# Refining a minibinder against FlgN, swap by swap

The target is the bacterial flagellar protein FlgN: MATKKPMSMDTLKPETEHIRKIILSGDPNKAMQQMMNTIDMLRGVYVEENEALYSADTKRFLGLQEKKLKAARHYQYGAEQLLERKDELQHIDIALKKQLAEKQEEFSGVMSENLKAIDRLRRGVYRLNDRIMTSARESARKNNVNYSAKGELNKNERPVSIGLSESA

The starting design is an 85-residue minibinder: MDDEREEEEMKRAMREMAFRMFLLKRLKELMEAREKDDDDDDYEFVDELERVLNKLRKSYVKFGGFFSKRLRYLLKLLDDADGGE

Predicted complex (target, then binder):
Amino acid sequence: MATKKPMSMDTLKPETEHIRKIILSGDPNKAMQQMMNTIDMLRGVYVEENEALYSADTKRFLGLQEKKLKAARHYQYGAEQLLERKDELQHIDIALKKQLAEKQEEFSGVMSENLKAIDRLRRGVYRLNDRIMTSARESARKNNVNYSAKGELNKNERPVSIGLSESA
Amino acid sequence: MDDEREEEEMKRAMREMAFRMFLLKRLKELMEAREKDDDDDDYEFVDELERVLNKLRKSYVKFGGFFSKRLRYLLKLLDDADGGE
């Protein structure tokens, strides 16, 4: 009985879970250049994500997440390989070291902007939630009841969830 | 930082990426379910969205910190190898 499938669920998953490991060159300078390419690609995806977040383009934002995962995996594989080759780092040209330092600063700036973009969205939703809670209190007052059964139950279940914890 | 610690940090980063993809899928579902016809649905929608965004923000901090830390460590190793040139 032939049970081989031309395509399986495992085949459909490699793009998100089985991303091919990049192989850095045996030449330390070429390996560093490959590493810097992975940094540039990851930074570029974050720039695109920041643009999508600030323009409220949800479809574009969600569509970037697979690309971001691939870029992050390549970055991680490259960094792993360089960290395993510590004894070779002394052979890397000073010019490449300076370029890496510049990329680190650029990368940090883009990450800071990315967090600001997510915080902006989060604050907007928080303000909307606050308006909804205010409207619920006004509805309870118009019904001439101080117990406000729906609103008070909601308040009792929510004060802890406002904290920074994941214990929601 | 030794090799075992670096490997564990990578595994944690990969789990966090998978969790982030789950959160983003949940966010997409919430945005697509915007058609609500009463106030109780609005409460649940906005409350769930806030919870997802709070978790997503924490994931973003972890990824940003992980990537930046690894890059700074690589730069430190390069400086040490050059003797501070």

The site is a long, mostly helical surface of FlgN, where hydrophobic residues such as M32, L100, M111 and V125 lie among polar and charged ones such as E49, K97 and D119. The binder meets it with two helices, the second making most of the contacts.

All structures and outcomes here are computed, not measured. Each trial changes the baseline, meaning the best design so far, and is compared with it. Swaps are always in the binder.

## 1. E7N

E7, in the binder's first helix, has no lasting contact with FlgN. What E7N produces is essentially unaltered predicted binding.

N7 does not engage the target either, although binder E50 picks up a contact with target Y126. The charge at position 7 seems to matter little, and the starting design remains the baseline.

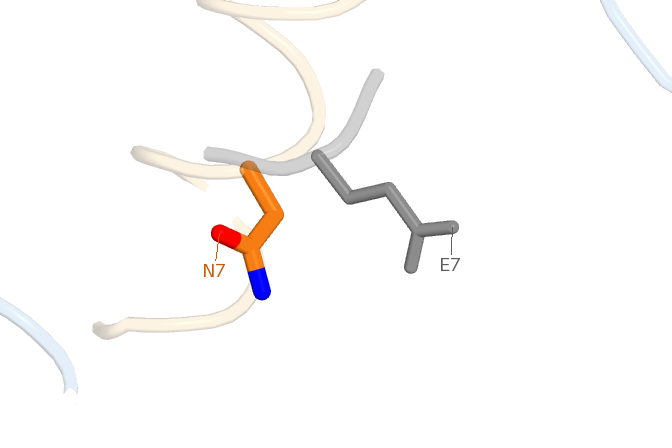
E7N, with no target residue close enough to draw; in the close-ups, old side chains are gray, new ones orange and target residues blue. Each close-up shows one of several predicted models, with close polar atoms joined by dashes; the text follows the consensus of the predictions, so the two can differ.

## 2. L78E

L78, late in the second helix, rests against target M32, L89 and K97. Set against the baseline, L78E is predicted to bind far worse.

The variant cannot be placed reliably on FlgN, so its contacts are unknown. Glutamate might pair with K97, but pushing a charge against methionine and leucine probably costs more than that would return. L78 stays.

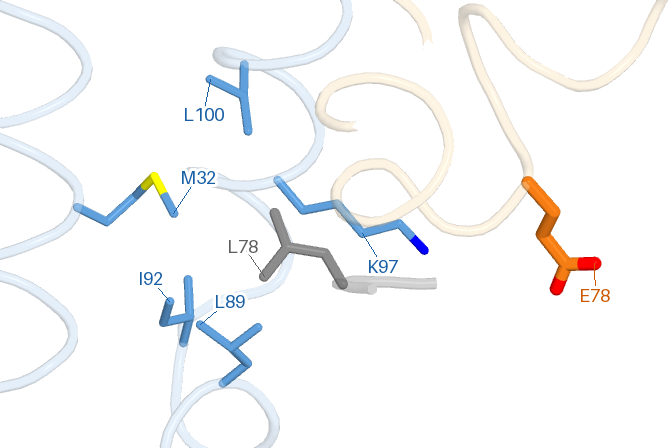
L78E laid onto the earlier design's pose, with target M32, L89, I92, K97 and L100.

## 3. K58R/D79E

Neither K58 nor D79, both in the second helix, holds a steady contact with the target. In the modelled complex, K58R/D79E binds about as favorably as the baseline.

The new side chains also stay free, and binder E50 again reaches target Y126. Swaps that preserve charge at unengaged positions would be expected to change little. Neither is kept.

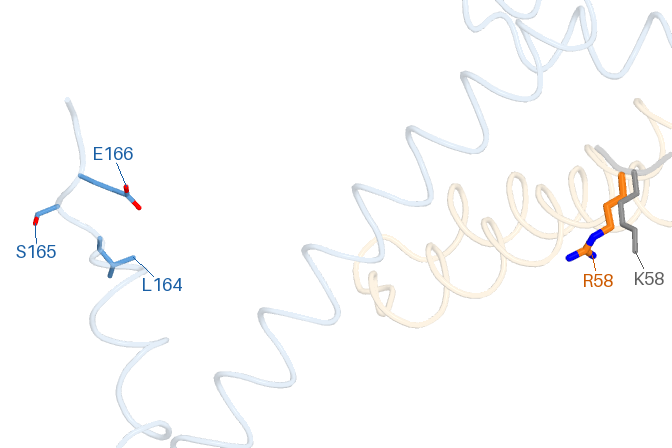
K58R, with target L164, S165 and E166.

## 4. V61F/L78Y

Binder V61 touches target L115, while L78 sits against M32, L89 and K97. Here, V61F/L78Y is predicted to bind about the same as the baseline.

F61 still meets L115, and Y78 keeps the leucine's partners while adding I92 and L100. The pose shifts, and binder N54 loses its hydrogen bond to target R122. Taken with trial 2, this suggests that position 78 can accept a larger side chain with a substantial nonpolar surface. The baseline is unchanged.

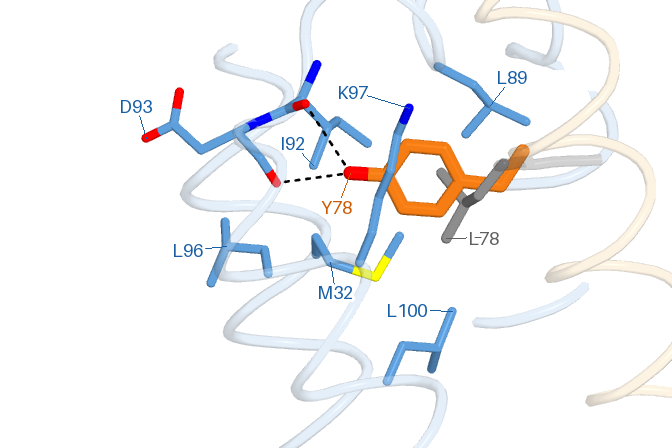
L78Y, with target M32, L89, I92, D93, L96, K97 and L100.

## 5. S68R

S68, midway along the second helix, only grazes target F107, S108 and M111. With S68R, predicted affinity improves over the baseline.

R68 lies against M111, and the pose adjusts so that binder F67 reaches M111 too. Arginine's long hydrocarbon stem probably covers surface that serine is too short to reach. S68R is carried forward.

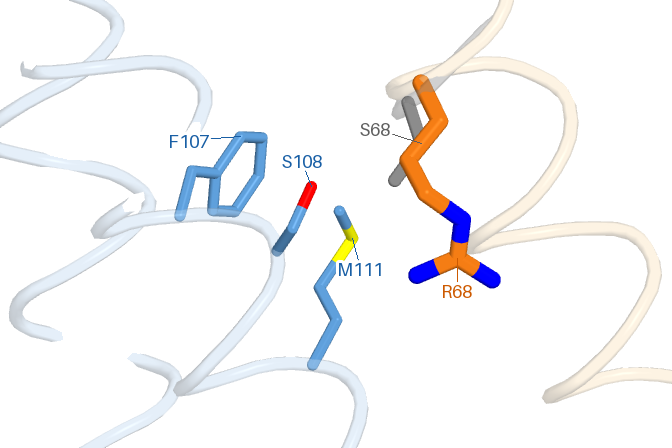
S68R, with target F107, S108 and M111.

## 6. Y43D/F67E

Binder Y43 leans on target I132. F67 sits among target L42, Y46, A72, Y75, F107 and M111, with a backbone hydrogen bond to Y75. The binder with Y43D/F67E is predicted to outbind the baseline.

D43 hardly reaches I132. E67 keeps the contacts with Y75, F107 and M111, including the backbone bond, and now hydrogen-bonds to Y46. Binder D47 also gains a hydrogen bond to target N129. The tyrosine hydroxyl may make a carboxylate welcome in this otherwise greasy spot, but neither swap is tested alone. Both join the baseline.

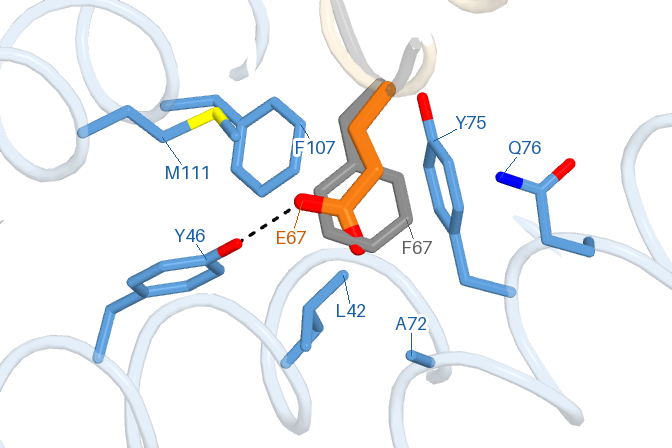
F67E, with target L42, Y46, A72, Y75, Q76, F107 and M111.

## 7. M21R/L24R/M31R/E67K

On the binder's first helix, M21 touches target Q65 and L69, L24 touches F61 and Q65, and M31 touches T58. E67 hydrogen-bonds to target Y46. What M21R/L24R/M31R/E67K produces is far weaker predicted binding.

No dependable pose emerges. The arginines put charge where nonpolar side chains were packed, and lysine cannot accept a hydrogen bond from Y46. Any of these changes could be responsible, and all are dropped.

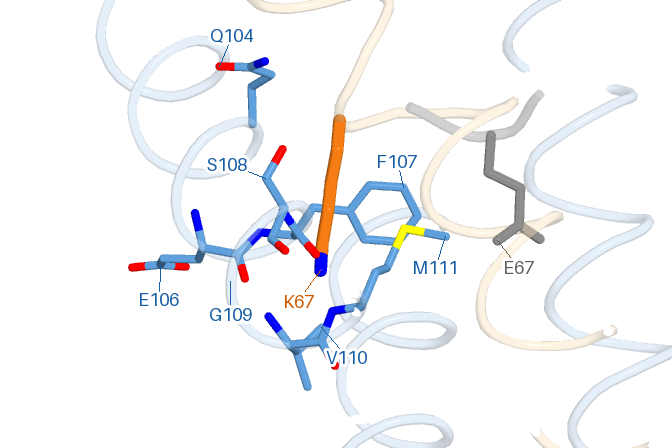
E67K laid onto the earlier design's pose, with target Q104, E106, F107, S108, G109, V110 and M111.

## 8. L53A

L53, in the second helix, nestles against target L121, R122 and V125. Compared with the baseline, L53A falls far behind in predicted binding.

A53 still touches R122 and V125 but misses L121. Hydrogen bonds from binder D47 to target N129 and from binder N54 to target R122 also disappear. Leucine's bulk probably fills this patch and steadies the neighboring polar contacts. L53 is retained.

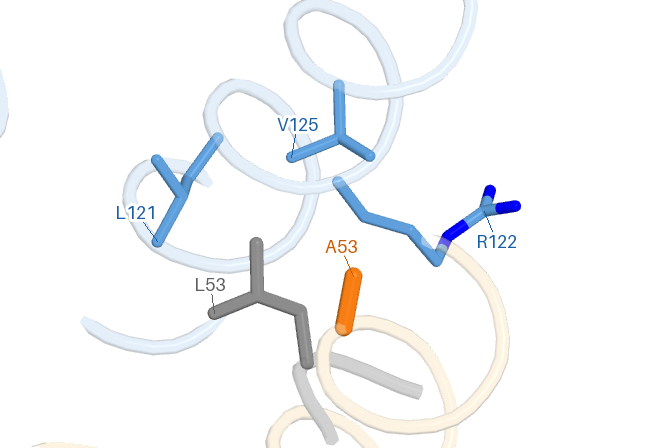
L53A, with target L121, R122 and V125.

## 9. L75P

Binder L75 lies on target L100, A101 and Q104. In simulations of the complex, L75P binds far less favorably than the baseline.

The modelling does not settle on a pose. Proline removes leucine's reach and lacks the backbone NH that a helix needs, so it likely disturbs both the packing and the second helix itself. The swap is discarded.

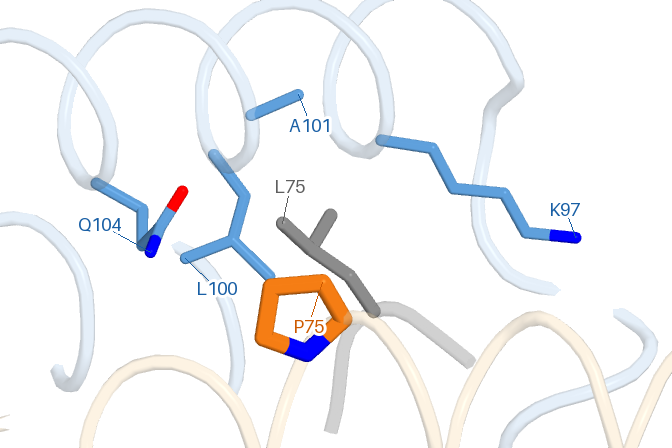
L75P, with target K97, L100, A101 and Q104.

## 10. Y60F

Binder Y60 packs against target E49, N114 and I118 and hydrogen-bonds to E49. Y60F turns out to have far worse predicted binding than the baseline.

Its placement on FlgN is uncertain. Because phenylalanine differs only by the missing hydroxyl, the bond to E49 is probably an important anchor, and losing it may leave that carboxylate covered without a partner. Y60 stays.

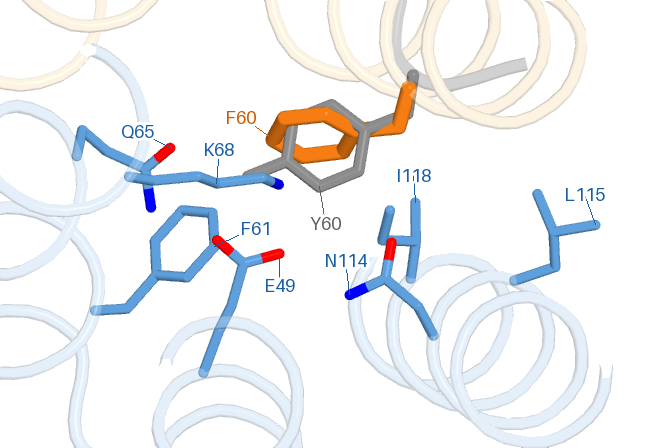
Y60F, with target E49, F61, Q65, K68, N114, L115 and I118.

## 11. E6F/R57E/F63H/D82I

Binder E6 just brushes target L83, and F63 touches A72. R57 lies along target L115, I118, D119 and R122, forming a salt bridge with D119, while D82 forms one with target K97. With E6F/R57E/F63H/D82I, predicted affinity drops far below the baseline.

There is no trustworthy pose to inspect. E57 would face the like-charged D119, and I82 cannot pair with K97, but the effects of these four swaps cannot be separated. None is adopted.

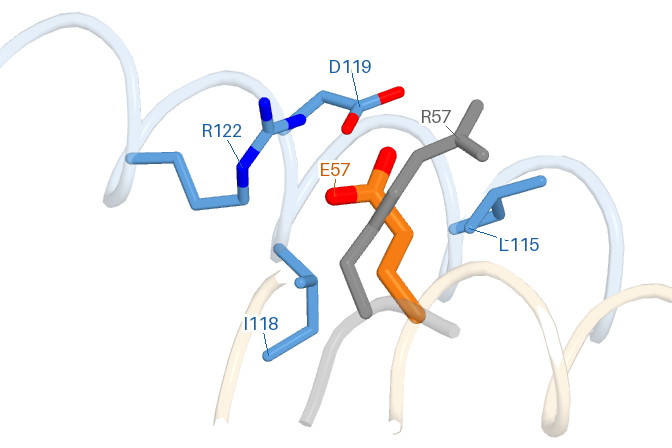
R57E laid onto the earlier design's pose, with target L115, I118, D119 and R122.

## 12. R20A

R20, in the first helix, sits near target K68, another positive charge. The binder with R20A is predicted to underperform the baseline by a wide margin.

The pose shifts, leaving A20 faintly touching target V125. Binder M10 leaves target Q76, and M17 trades L69 and R73 for I118. Relieving a repulsion might be expected to help, and the old contacts do not explain the loss. Arginine may help keep the first helix in place. R20 remains.

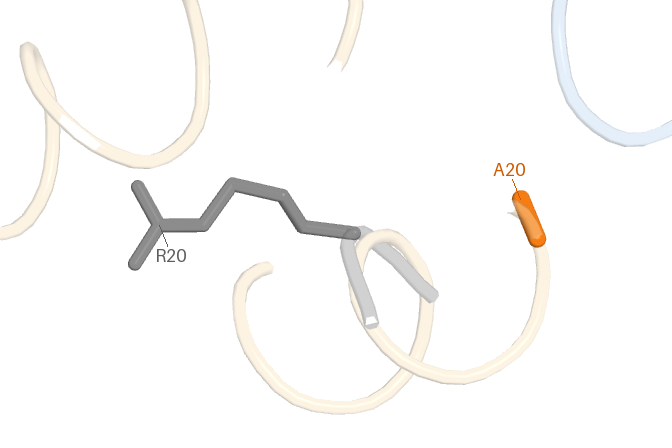
R20A, with the old binder laid onto the new pose and no target residue close enough to draw.

## 13. G64Q

G64, in the second helix, makes only glancing contact with target M111. What G64Q produces is tighter predicted binding.

Q64 packs against target Y46 and M111 and hydrogen-bonds to N114 and the M111 backbone. Binder R68 gains hydrogen bonds to target S108 and S112, although D47 and E50 lose theirs to N129. Glutamine probably fills a gap while satisfying its polar rim, and it also favors a helix more than glycine does. G64Q enters the baseline.

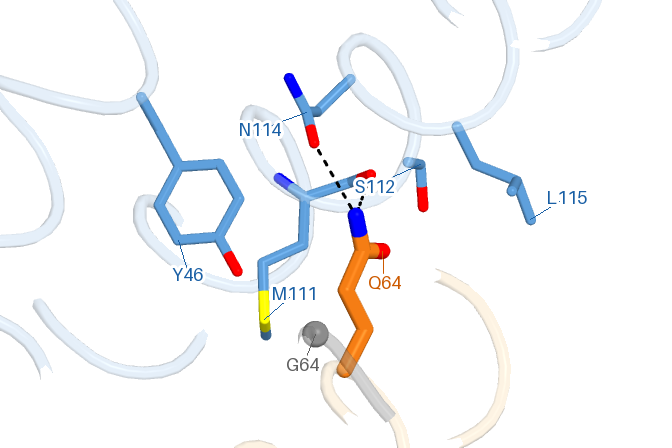
G64Q, with target Y46, M111, S112, N114 and L115.

## 14. M17A/V46A

Binder M17 touches target L69, A72 and R73, and binder V46 touches N129. Against the baseline, M17A/V46A is about level in predicted binding.

A17 keeps only a trace of contact with L69, while A46 still meets N129. Binder D47 and E50 regain their hydrogen bonds to N129, which may offset the lost packing. The baseline keeps M17 and V46.

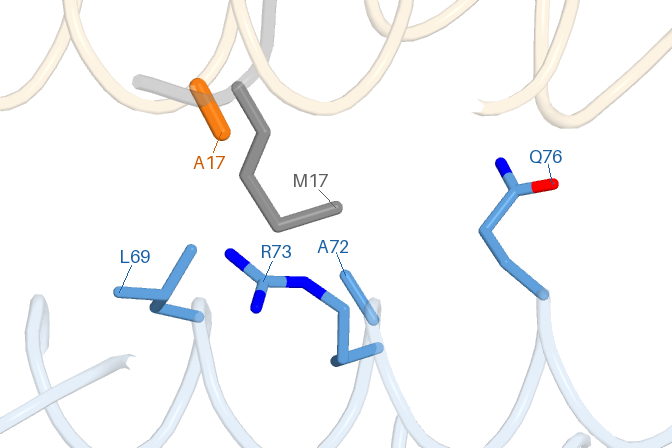
M17A, with target L69, A72, R73 and Q76.

## 15. K28L/R57L/R68Y/R72S

Binder K28 touches target L62, and R72 has no steady partner. R57 forms a salt bridge with target D119 but lies near the like-charged R122, and R68 hydrogen-bonds to target S108 and S112. In the modelled complex, K28L/R57L/R68Y/R72S binds more favorably than the baseline.

The pose shifts. L57 packs against target L115, I118 and D119, Y68 covers Q104, S108 and M111, and S72 hydrogen-bonds to Q104. L28 only skims L62, L128 and I132. In the first helix, binder R15 gains a salt bridge with target E17.

The D119 salt bridge is evidently dispensable in this setting, perhaps because leucine supplies packing without a charge beside R122. No single swap can be credited, and all four are kept.

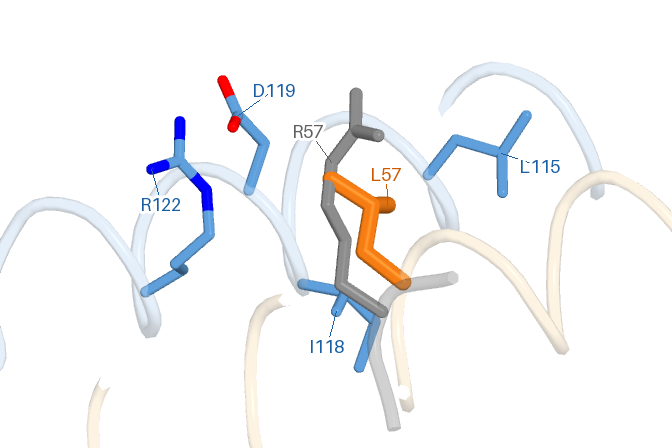
R57L, with target L115, I118, D119 and R122.

## What the predictions favor

The best design overall comes from trial 15: MDDEREEEEMKRAMREMAFRMFLLKRLLELMEAREKDDDDDDDEFVDELERVLNKLLKSYVKFQGFEYKRLSYLLKLLDDADGGE

It differs from the start by K28L/Y43D/R57L/G64Q/F67E/S68Y/R72S. It is predicted to bind far better than the start, with a confidently modelled interface.

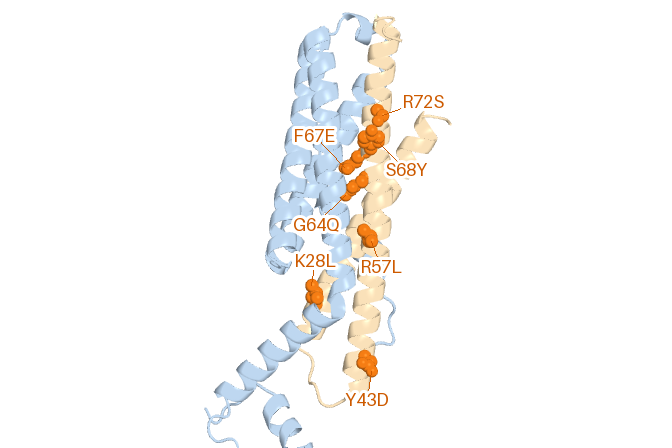
The final complex, with the target pale blue, the binder pale orange and side chains that differ from the start as orange spheres.

The predictions favor a continuous second helix that lays nonpolar side chains along FlgN. Binder position 53 wants leucine-like bulk against target L121 and V125, and position 78 takes leucine or tyrosine near M32 and L89. Leucines at 71, 74 and 75 surround target L100, though only 75 is tested.

Near target M111, the models favor side chains that fill space: glutamine at binder position 64, and arginine or tyrosine at 68. The best-supported polar contacts are binder Y60 to target E49 and binder Q64 to target N114. E67, which bonds to target Y46, and L57, beside target L115 and I118, also fit, though each arrives with other swaps.

The predictions argue against glutamate at 78, proline at 75, alanine at 53 or 20, and removing the hydroxyl of Y60. Less certainly, since the swaps come in groups, they discourage adding positive charges to the first helix's nonpolar face or reversing the charge at 57 or 67.